# Tuning a nanobody against a PIN-domain protein

The starting design is a 118-residue nanobody modelled against a predicted nucleic acid-binding PIN-domain protein from Pseudomonadota.

Target: MANKTGIDTNVLVRYLTQDDDVQAKIASNFLENLTLENQGFINNVVIVELIWVLSRHYQKPREYIAMILDEILCMPIFTFENKILLTEVLHIYKNSHADFSDILIRKINELNGCQQTVTFDKRAYKQAGMMALTSDFK

Starting design: EVQLVESGGGLVQAGGSLRLSCAASGSFSVLGQMRWYRQAPGKQRELVASISIVDSTKYVDSVKGRFTISRDNAENTLYLQMNSLKPEDTAVYYCWDKKLGAENKKYWGQGTQVTVSS

Predicted structure:
């Protein structure tokens, strides 16, 4: 049975960016010592926060963010809340203009029995498969 | 297994330029940083430059403004553009990569000699 240690967003950010020498060394040592028997756990919130940091702070394009997520999902030292779900969401993200978080929200809601997800956000209902919420909704 | 092969070294006059390349037979580690190191005769190997997956770069002070590290993911290649070369830059230059995982393997290239004559 593998042990798990939860990984916060800033640990991944320090490792990936190397922008703080002390914390980057600590993060690197931690990640380098993960094994199949002592894995790092990355939840959906951390995934969404990481995408936000890469997109907004480091202004990386969608294709580059998708490449980084592919690598993270494929690392055997990591586990996730639902890897199959994240892989599917990433596939949709690569083949559309939808935001990753909007796709993930919709897919999580579908897994929880929701027939639809309503939104005011034009990109979400045009690109991510959500439904526009209007005054006529019953 | 990854093999790293450096190229582009040689003999150059002070003030000149060289572009080093490091080709990988497998993938570079995309989650970590990639690095160039150098080792001058009688000295320890020192970090010269690094580039992160978010394209943040770092340089040792002695090369800032003269050297530029870059990468080409499509060609699976790491570069070091060296301008305004000085005799103090004479060294064997190595690229370096490390893969995360159960083995934590570090990969060094064979090195390429850069000689800057005064």
């Amino acid at each position: 049975m593998a042990n798990k240690t939860g990984i916060d967003t800033n640990v991944l950010v320090r490792y990936l960016t190397q922008d703080d020498d002390v914390q980057a060394k600590i993060a690197s040592n931690f990640l380098e010592n993960l094994t199949l028997e002592n894995q790092g756990f990355i939840n959906n919130v951390v995934i969404v926060e990481l995408i936000w940091v890469l997109s907004r702070h480091y202004q990386k394009p969608r294709e580059y963010i998708a490449m980084i997520l592919d690598e993270i999902l494929c690392m055997p030292i990591f586990t996730f809340e639902n890897k199959i779900l994240l892989t599917e969401v990433l596939h949709i993200y690569k083949n559309s203009h939808a935001d990753f978080s909007d796709i993930l929200i919709r897919k999580i809601n579908e897994l929880n029995g929701c027939q639809q997800t309503v939104t005011f956000d034009k990109r979400a209902y045009k690109q991510a498969g959500m439904m526009a919420l209007t005054s006529d909704f019953k | 297994e990854v093999q790293l092969v450096e190229s582009g070294g040689g003999l150059v006059q002070a003030g000149g330029s060289l572009r080093l390349s490091c080709a990988a037979s497998g993938s570079f580690s995309v989650l970590g940083q990639m690095r160039w190191y150098r080792q001058a005769p009688g000295k320890q190997r020192e970090l010269v430059a690094s580039i992160s997956i978010v394209d943040s770069t770092k340089y040792v002070d002695s090369v800032k403004g003269r050297f530029t590290i870059s990468r080409d993911n499509a060609e699976n290649t790491l570069y070091l553009q060296m301008n305004s070369l000085k005799p103090e830059d004479t060294a064997v230059y190595y690229c370096w990569d490390k893969k995360l995982g159960a083995e934590n393997k570090k990969y060094w290239g064979q090195g390429t000699q850069v000689t800057v004559s005064s």

All structures and outcomes here are computed, not measured. Numbering runs sequentially along each chain rather than following an antibody scheme.

All three binding loops meet the target. In CDR1, the binder's Val30 and Leu31 rest against target Glu71. In CDR2, its Ile53 lies on target Leu16, Tyr64 and Ile68, while its Asp55 and Lys58 form salt bridges with target Lys60 and Asp21. In CDR3, its Leu100 sits among target Tyr15, Leu31, Glu32 and Met75.

This design is the first reference. Each new design is made from the current reference and replaces it only if predicted to be better.

## 1. Q33L, A102L, N104S

Problem: With Q33L, A102L and N104S, does the nanobody still hold onto the target as well as before?

Solution: Yes, and it is predicted to hold far better. Binder Leu33 keeps the contact with target Gln18 and adds Tyr15. Binder Leu102 reaches target Leu36, Pro76 and Ile77, where alanine has no lasting contact. Binder Ser104 still touches target Glu32 but loses asparagine's hydrogen bond to its backbone. Elsewhere, binder Ser29 and Val30 gain hydrogen bonds to target Glu71. Burying more nonpolar surface plausibly helps, though no mutation can be singled out. All three enter the reference.

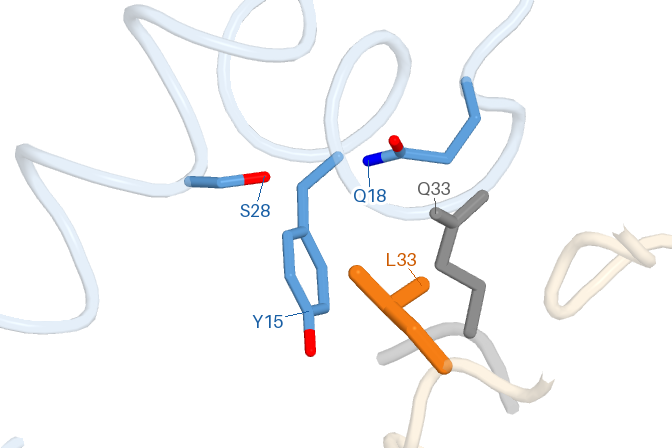
Q33L, with the old side chain gray, the new one orange, and target Tyr15, Gln18 and Ser28 blue. Each close-up shows one of several predicted models, with close polar atoms joined by dashes; the text goes by what most predictions agree on, which may be fewer bonds.

## 2. L100M, L102M

Problem: How does predicted affinity change with L100M and L102M?

Solution: It falls sharply. Binder Met100 picks up target Phe78 but gives up Glu32, Met75 and Ile77, and binder Met102 finds no steady partner. Methionine is also hydrophobic, so leucine's branched, less flexible shape may be what matters.

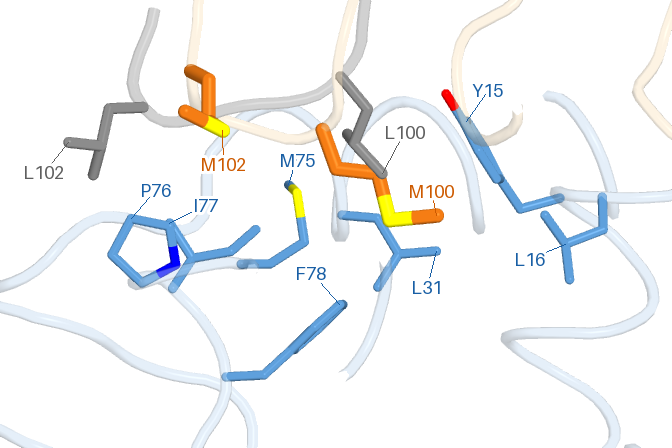
L100M and L102M beside target Tyr15, Met75, Ile77 and Phe78.

## 3. V30I, K58T, L100W

Problem: At a best estimate, do V30I, K58T and L100W strengthen, weaken or preserve binding?

Solution: They greatly weaken it, by this prediction. No reliable pose emerges, so only the old contacts offer clues. Threonine cannot reproduce binder Lys58's salt bridge to target Asp21, and tryptophan may crowd the site that binder Leu100 fills.

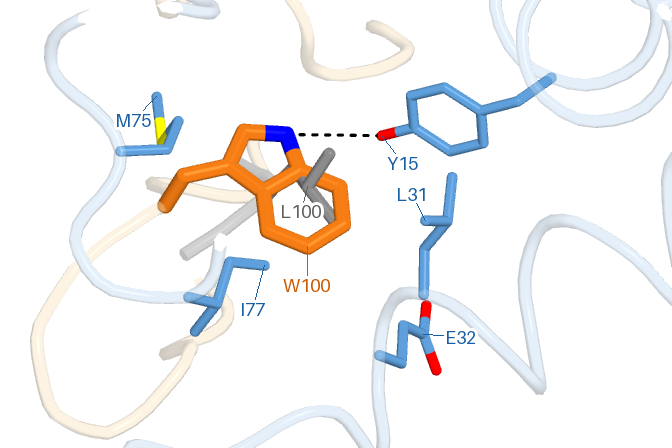
L100W with target Tyr15, Leu31, Met75 and Ile77.

## 4. V30L, S52G, L102K

Problem: Does the design with V30L, S52G and L102K lose affinity?

Solution: Yes, much predicted affinity is lost, and its placement is uncertain. Glycine removes the hydroxyl through which binder Ser52 bonds to the backbone of target Thr17. Lysine puts a charge where binder Leu102 meets a nonpolar patch. Either could hurt, as could V30L.

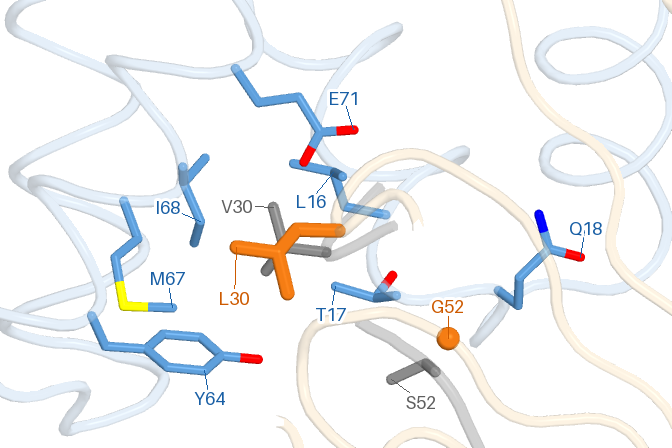
V30L and S52G with target Thr17, Gln18, Tyr64 and Glu71.

## 5. S29A, V54Y

Problem: With S29A and V54Y, does the nanobody hold on as well as the reference?

Solution: No, it is predicted to hold far less well, with no dependable pose. Alanine lacks the hydroxyl linking binder Ser29 to target Glu71. Tyrosine may be too bulky for binder position 54, whose backbone bonds to target Leu16 and Lys60.

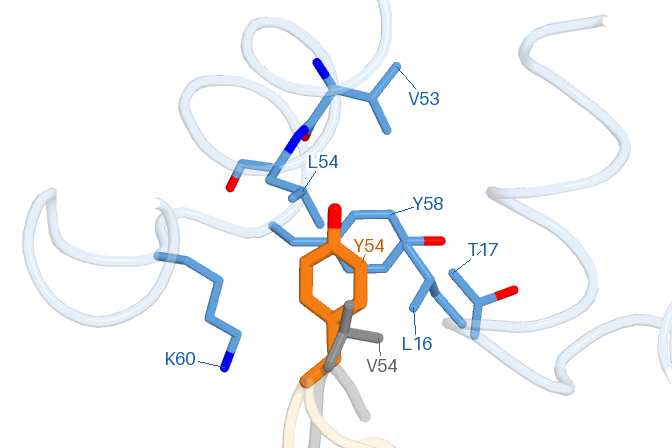
V54Y laid onto the reference pose, with target Leu16, Thr17, Tyr58 and Lys60.

## 6. G32S, M34K

Problem: What happens to predicted affinity with G32S and M34K?

Solution: It rises, and both mutations join the reference. Neither position steadily touches the target, before or after. Binder Ser52 gains a hydrogen bond to the backbone of target Leu16, while binder Leu31 loses contact with target Tyr15 and Ile72. The contacts do not clearly explain the gain, which may reflect loop shape.

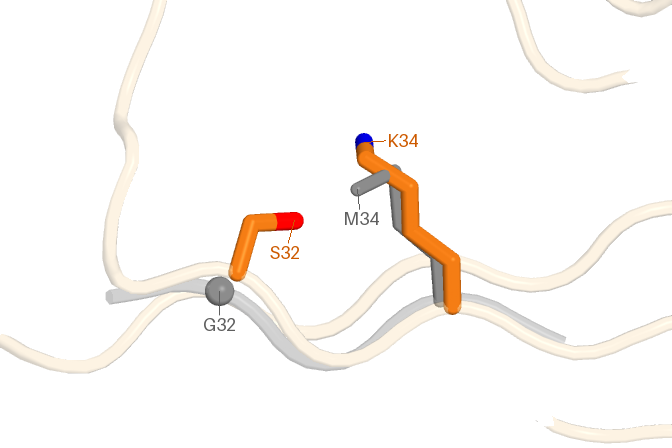
G32S and M34K, with no target residue near enough to draw.

## 7. V54F, L100R

Problem: Would you expect V54F and L100R to strengthen, weaken or preserve binding?

Solution: They are expected to weaken it severely, and the nanobody cannot be placed with confidence. Arginine brings charge to binder Leu100's largely nonpolar site, and phenylalanine may not fit where binder Val54 meets target Leu16, Thr17 and Tyr58.

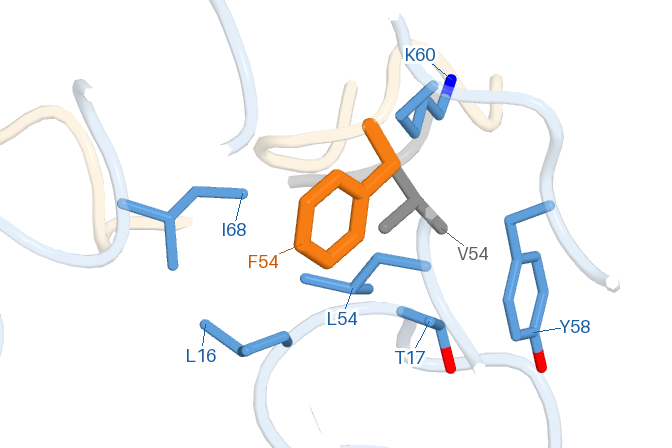
V54F with target Leu16, Thr17, Tyr58 and Lys60.

## 8. S29P, L31Q, L102R

Problem: Do S29P, L31Q and L102R cost the nanobody affinity?

Solution: Yes, the predicted loss is large, and the pose is unresolved. Proline removes binder Ser29's hydroxyl, while polar side chains replace the leucines covering target Met75 and Ile77. Any of these could contribute.

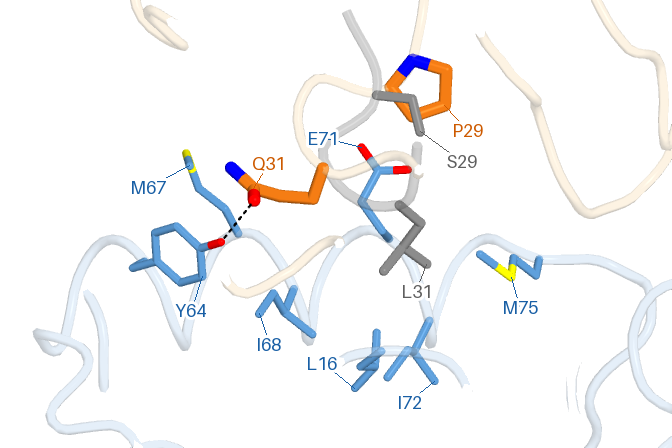
L31Q and S29P with target Glu71, Ile72 and Met75.

## 9. S52P, I53V, L100Y

Problem: Does the design with S52P, I53V and L100Y keep its hold?

Solution: No, its modelled hold is much weaker. Binder Pro52 loses serine's hydrogen bonds to the backbone of target Leu16 and Thr17. Binder Val53 no longer reaches target Tyr15, and binder Tyr100 loses target Met75 and Ile77. This design alone cannot apportion the loss.

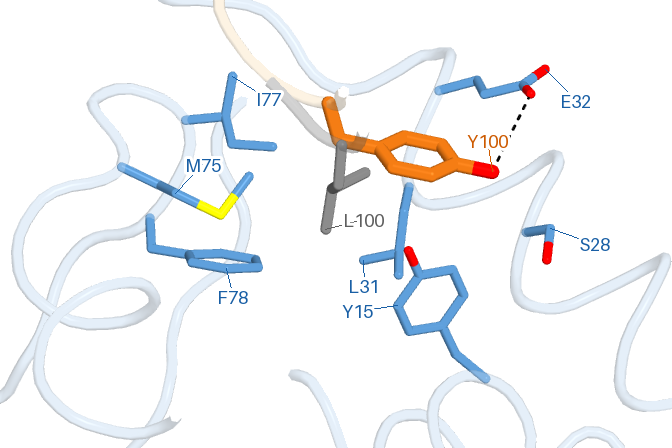
L100Y with target Tyr15, Leu31, Glu32 and Met75.

## 10. F28W, V54P, S56I

Problem: How does predicted affinity respond to F28W, V54P and S56I?

Solution: It drops steeply. Binder Trp28 only grazes the target, as phenylalanine does, and binder Ile56 settles against target Thr17 and Tyr58. Binder Pro54, however, has no amide hydrogen and loses the backbone bond to target Leu16, which may outweigh the added packing.

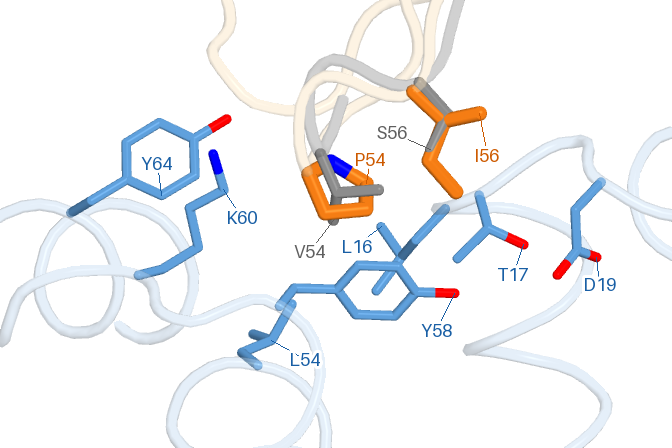
V54P and S56I with target Leu16, Thr17 and Tyr58.

## 11. F28R, S29F, L100H

Problem: Are F28R, S29F and L100H likely to strengthen, weaken or preserve binding?

Solution: They weaken it greatly, by this computed estimate. Binder Arg28 makes no lasting contact, and binder Phe29 loses the hydrogen bond to target Glu71. Binder His100 bonds to target Tyr15 but abandons leucine's other partners, apparently a poor trade.

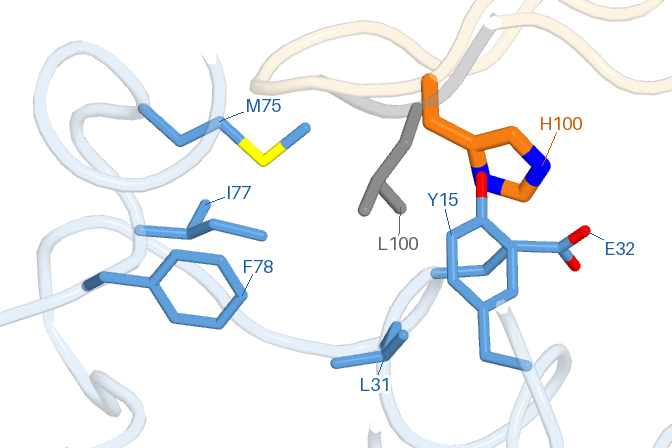
L100H with target Tyr15, Leu31, Met75 and Ile77.

## 12. S104G

Problem: Does the S104G design lose affinity?

Solution: Yes, predicted affinity is lost. Binder Ser104 leans on target Glu32, and glycine has no side chain to do so. Binder Leu100 also loses that partner, suggesting that serine helps hold CDR3 in place.

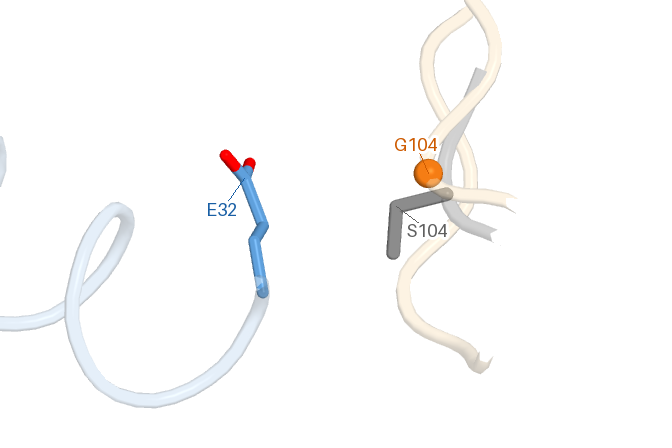
S104G beside target Glu32.

## 13. L31H, I53Y

Problem: With L31H and I53Y, does the nanobody hold on as well as before?

Solution: No, it is predicted to hold far less well. Binder His31 leaves target Met75 and hydrogen-bonds to Tyr64. Binder Tyr53 bonds to target Tyr15 but loses Ile68, and binder Ser29 releases target Glu71. The new bonds seemingly cannot repay this rearrangement.

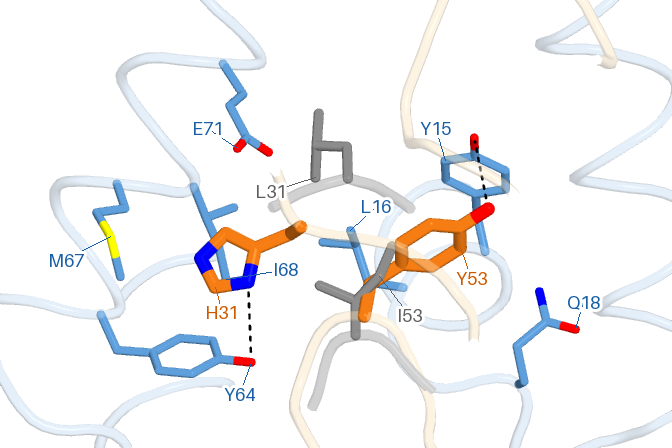
I53Y and L31H with target Tyr15, Tyr64, Ile68 and Glu71.

## 14. E103G

Problem: What does E103G do to predicted affinity?

Solution: Predicted affinity rises, and E103G joins the reference. Neither residue steadily touches the target, so contacts offer no explanation. Glycine might ease the CDR3 turn, or removing a negative charge might help near target Glu32.

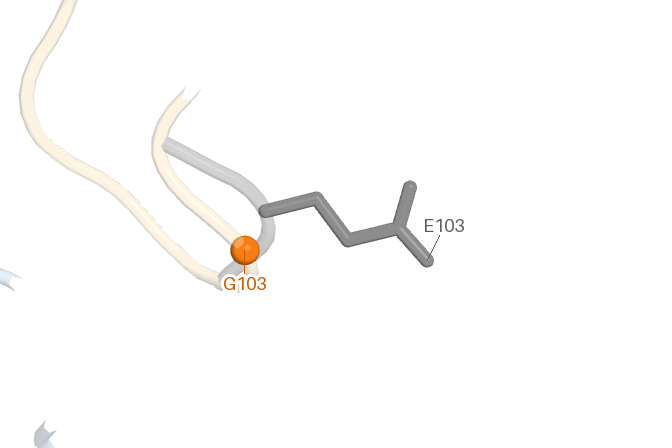
E103G, with no target residue close enough to show.

## 15. I53V

Problem: At a best estimate, does I53V strengthen, weaken or preserve binding?

Solution: It roughly preserves predicted binding, so the reference keeps isoleucine. Binder Val53 loses target Tyr15 but retains its backbone bonds and its packing against target Leu16 and Ile68. Design 9's loss therefore probably owes more to S52P or L100Y.

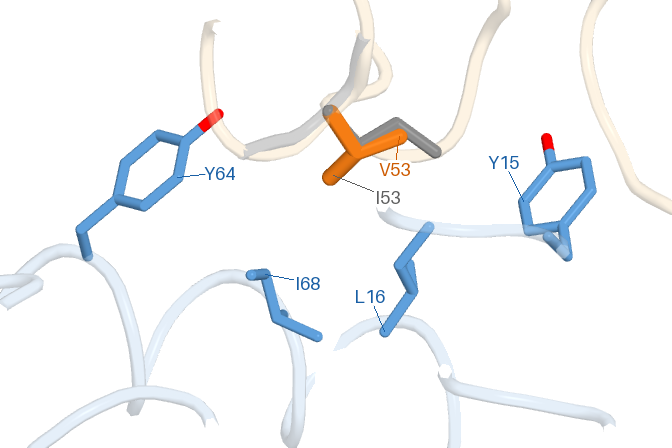
I53V with target Tyr15, Leu16, Tyr64 and Ile68.

## 16. I53Y, G101Y

Problem: Does the design with I53Y and G101Y lose affinity?

Solution: Yes, a great deal of predicted affinity is lost. Binder Tyr53 again exchanges target Ile68 for a hydrogen bond to Tyr15. Binder Tyr101 finds no steady contact, whereas glycine brushes target Met75 and Ile77. Either bulky ring may unsettle its loop.

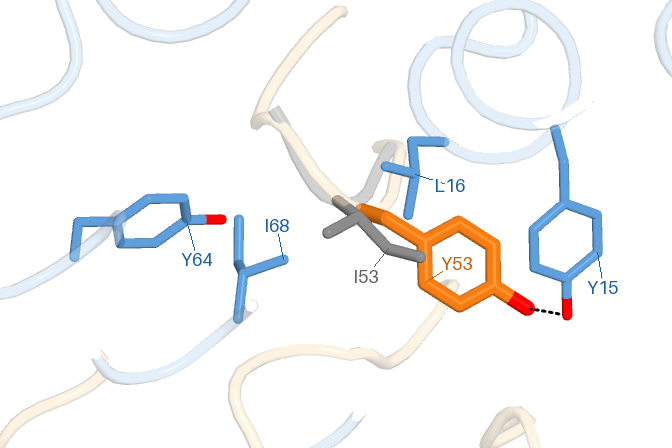
I53Y with target Tyr15, Leu16, Tyr64 and Ile68.

## What the target wants

Design 14 is the best overall and is predicted to bind far better than the start. It carries G32S, Q33L, M34K, A102L, E103G and N104S.

Final design: EVQLVESGGGLVQAGGSLRLSCAASGSFSVLSLKRWYRQAPGKQRELVASISIVDSTKYVDSVKGRFTISRDNAENTLYLQMNSLKPEDTAVYYCWDKKLGLGSKKYWGQGTQVTVSS

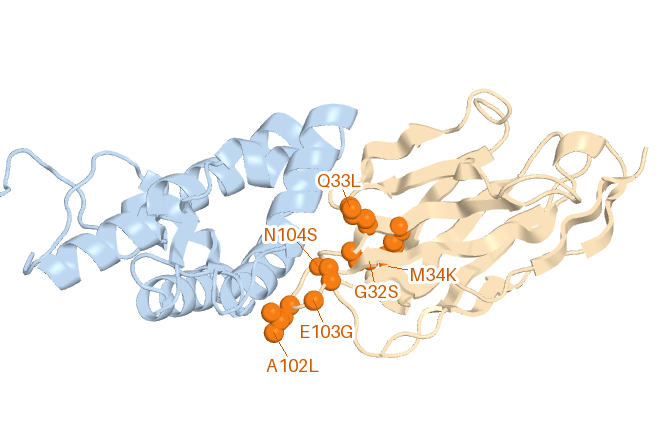
The final complex, with the target pale blue, the binder pale orange and side chains that differ from the start as orange spheres.

The predictions favor branched aliphatic side chains on the target's nonpolar surfaces. Binder Val30 and Leu31 cover the target stretch from Tyr64 to Met75, binder Leu33 and Leu100 meet target Tyr15, and binder Leu102 reaches target Leu36 and Ile77. Binder position 53 accepts isoleucine or valine, and binder Val54 combines compact packing with backbone hydrogen bonds.

Around this core, the favored designs keep the binder's Ser29 and Ser52 for hydrogen bonds, its Ser104 against target Glu32, and its Asp55, Lys58 and Lys98 for salt bridges to target Lys60, Asp21 and Glu32. Loop positions without direct contacts can also improve predicted binding.

The predictions disfavor aromatic rings at binder positions 53 and 54, proline where a hydrogen-bond donor sits, and replacing the binder's Leu31, Leu100 or Leu102. These warnings come from combined mutations, so each individual effect remains an inference.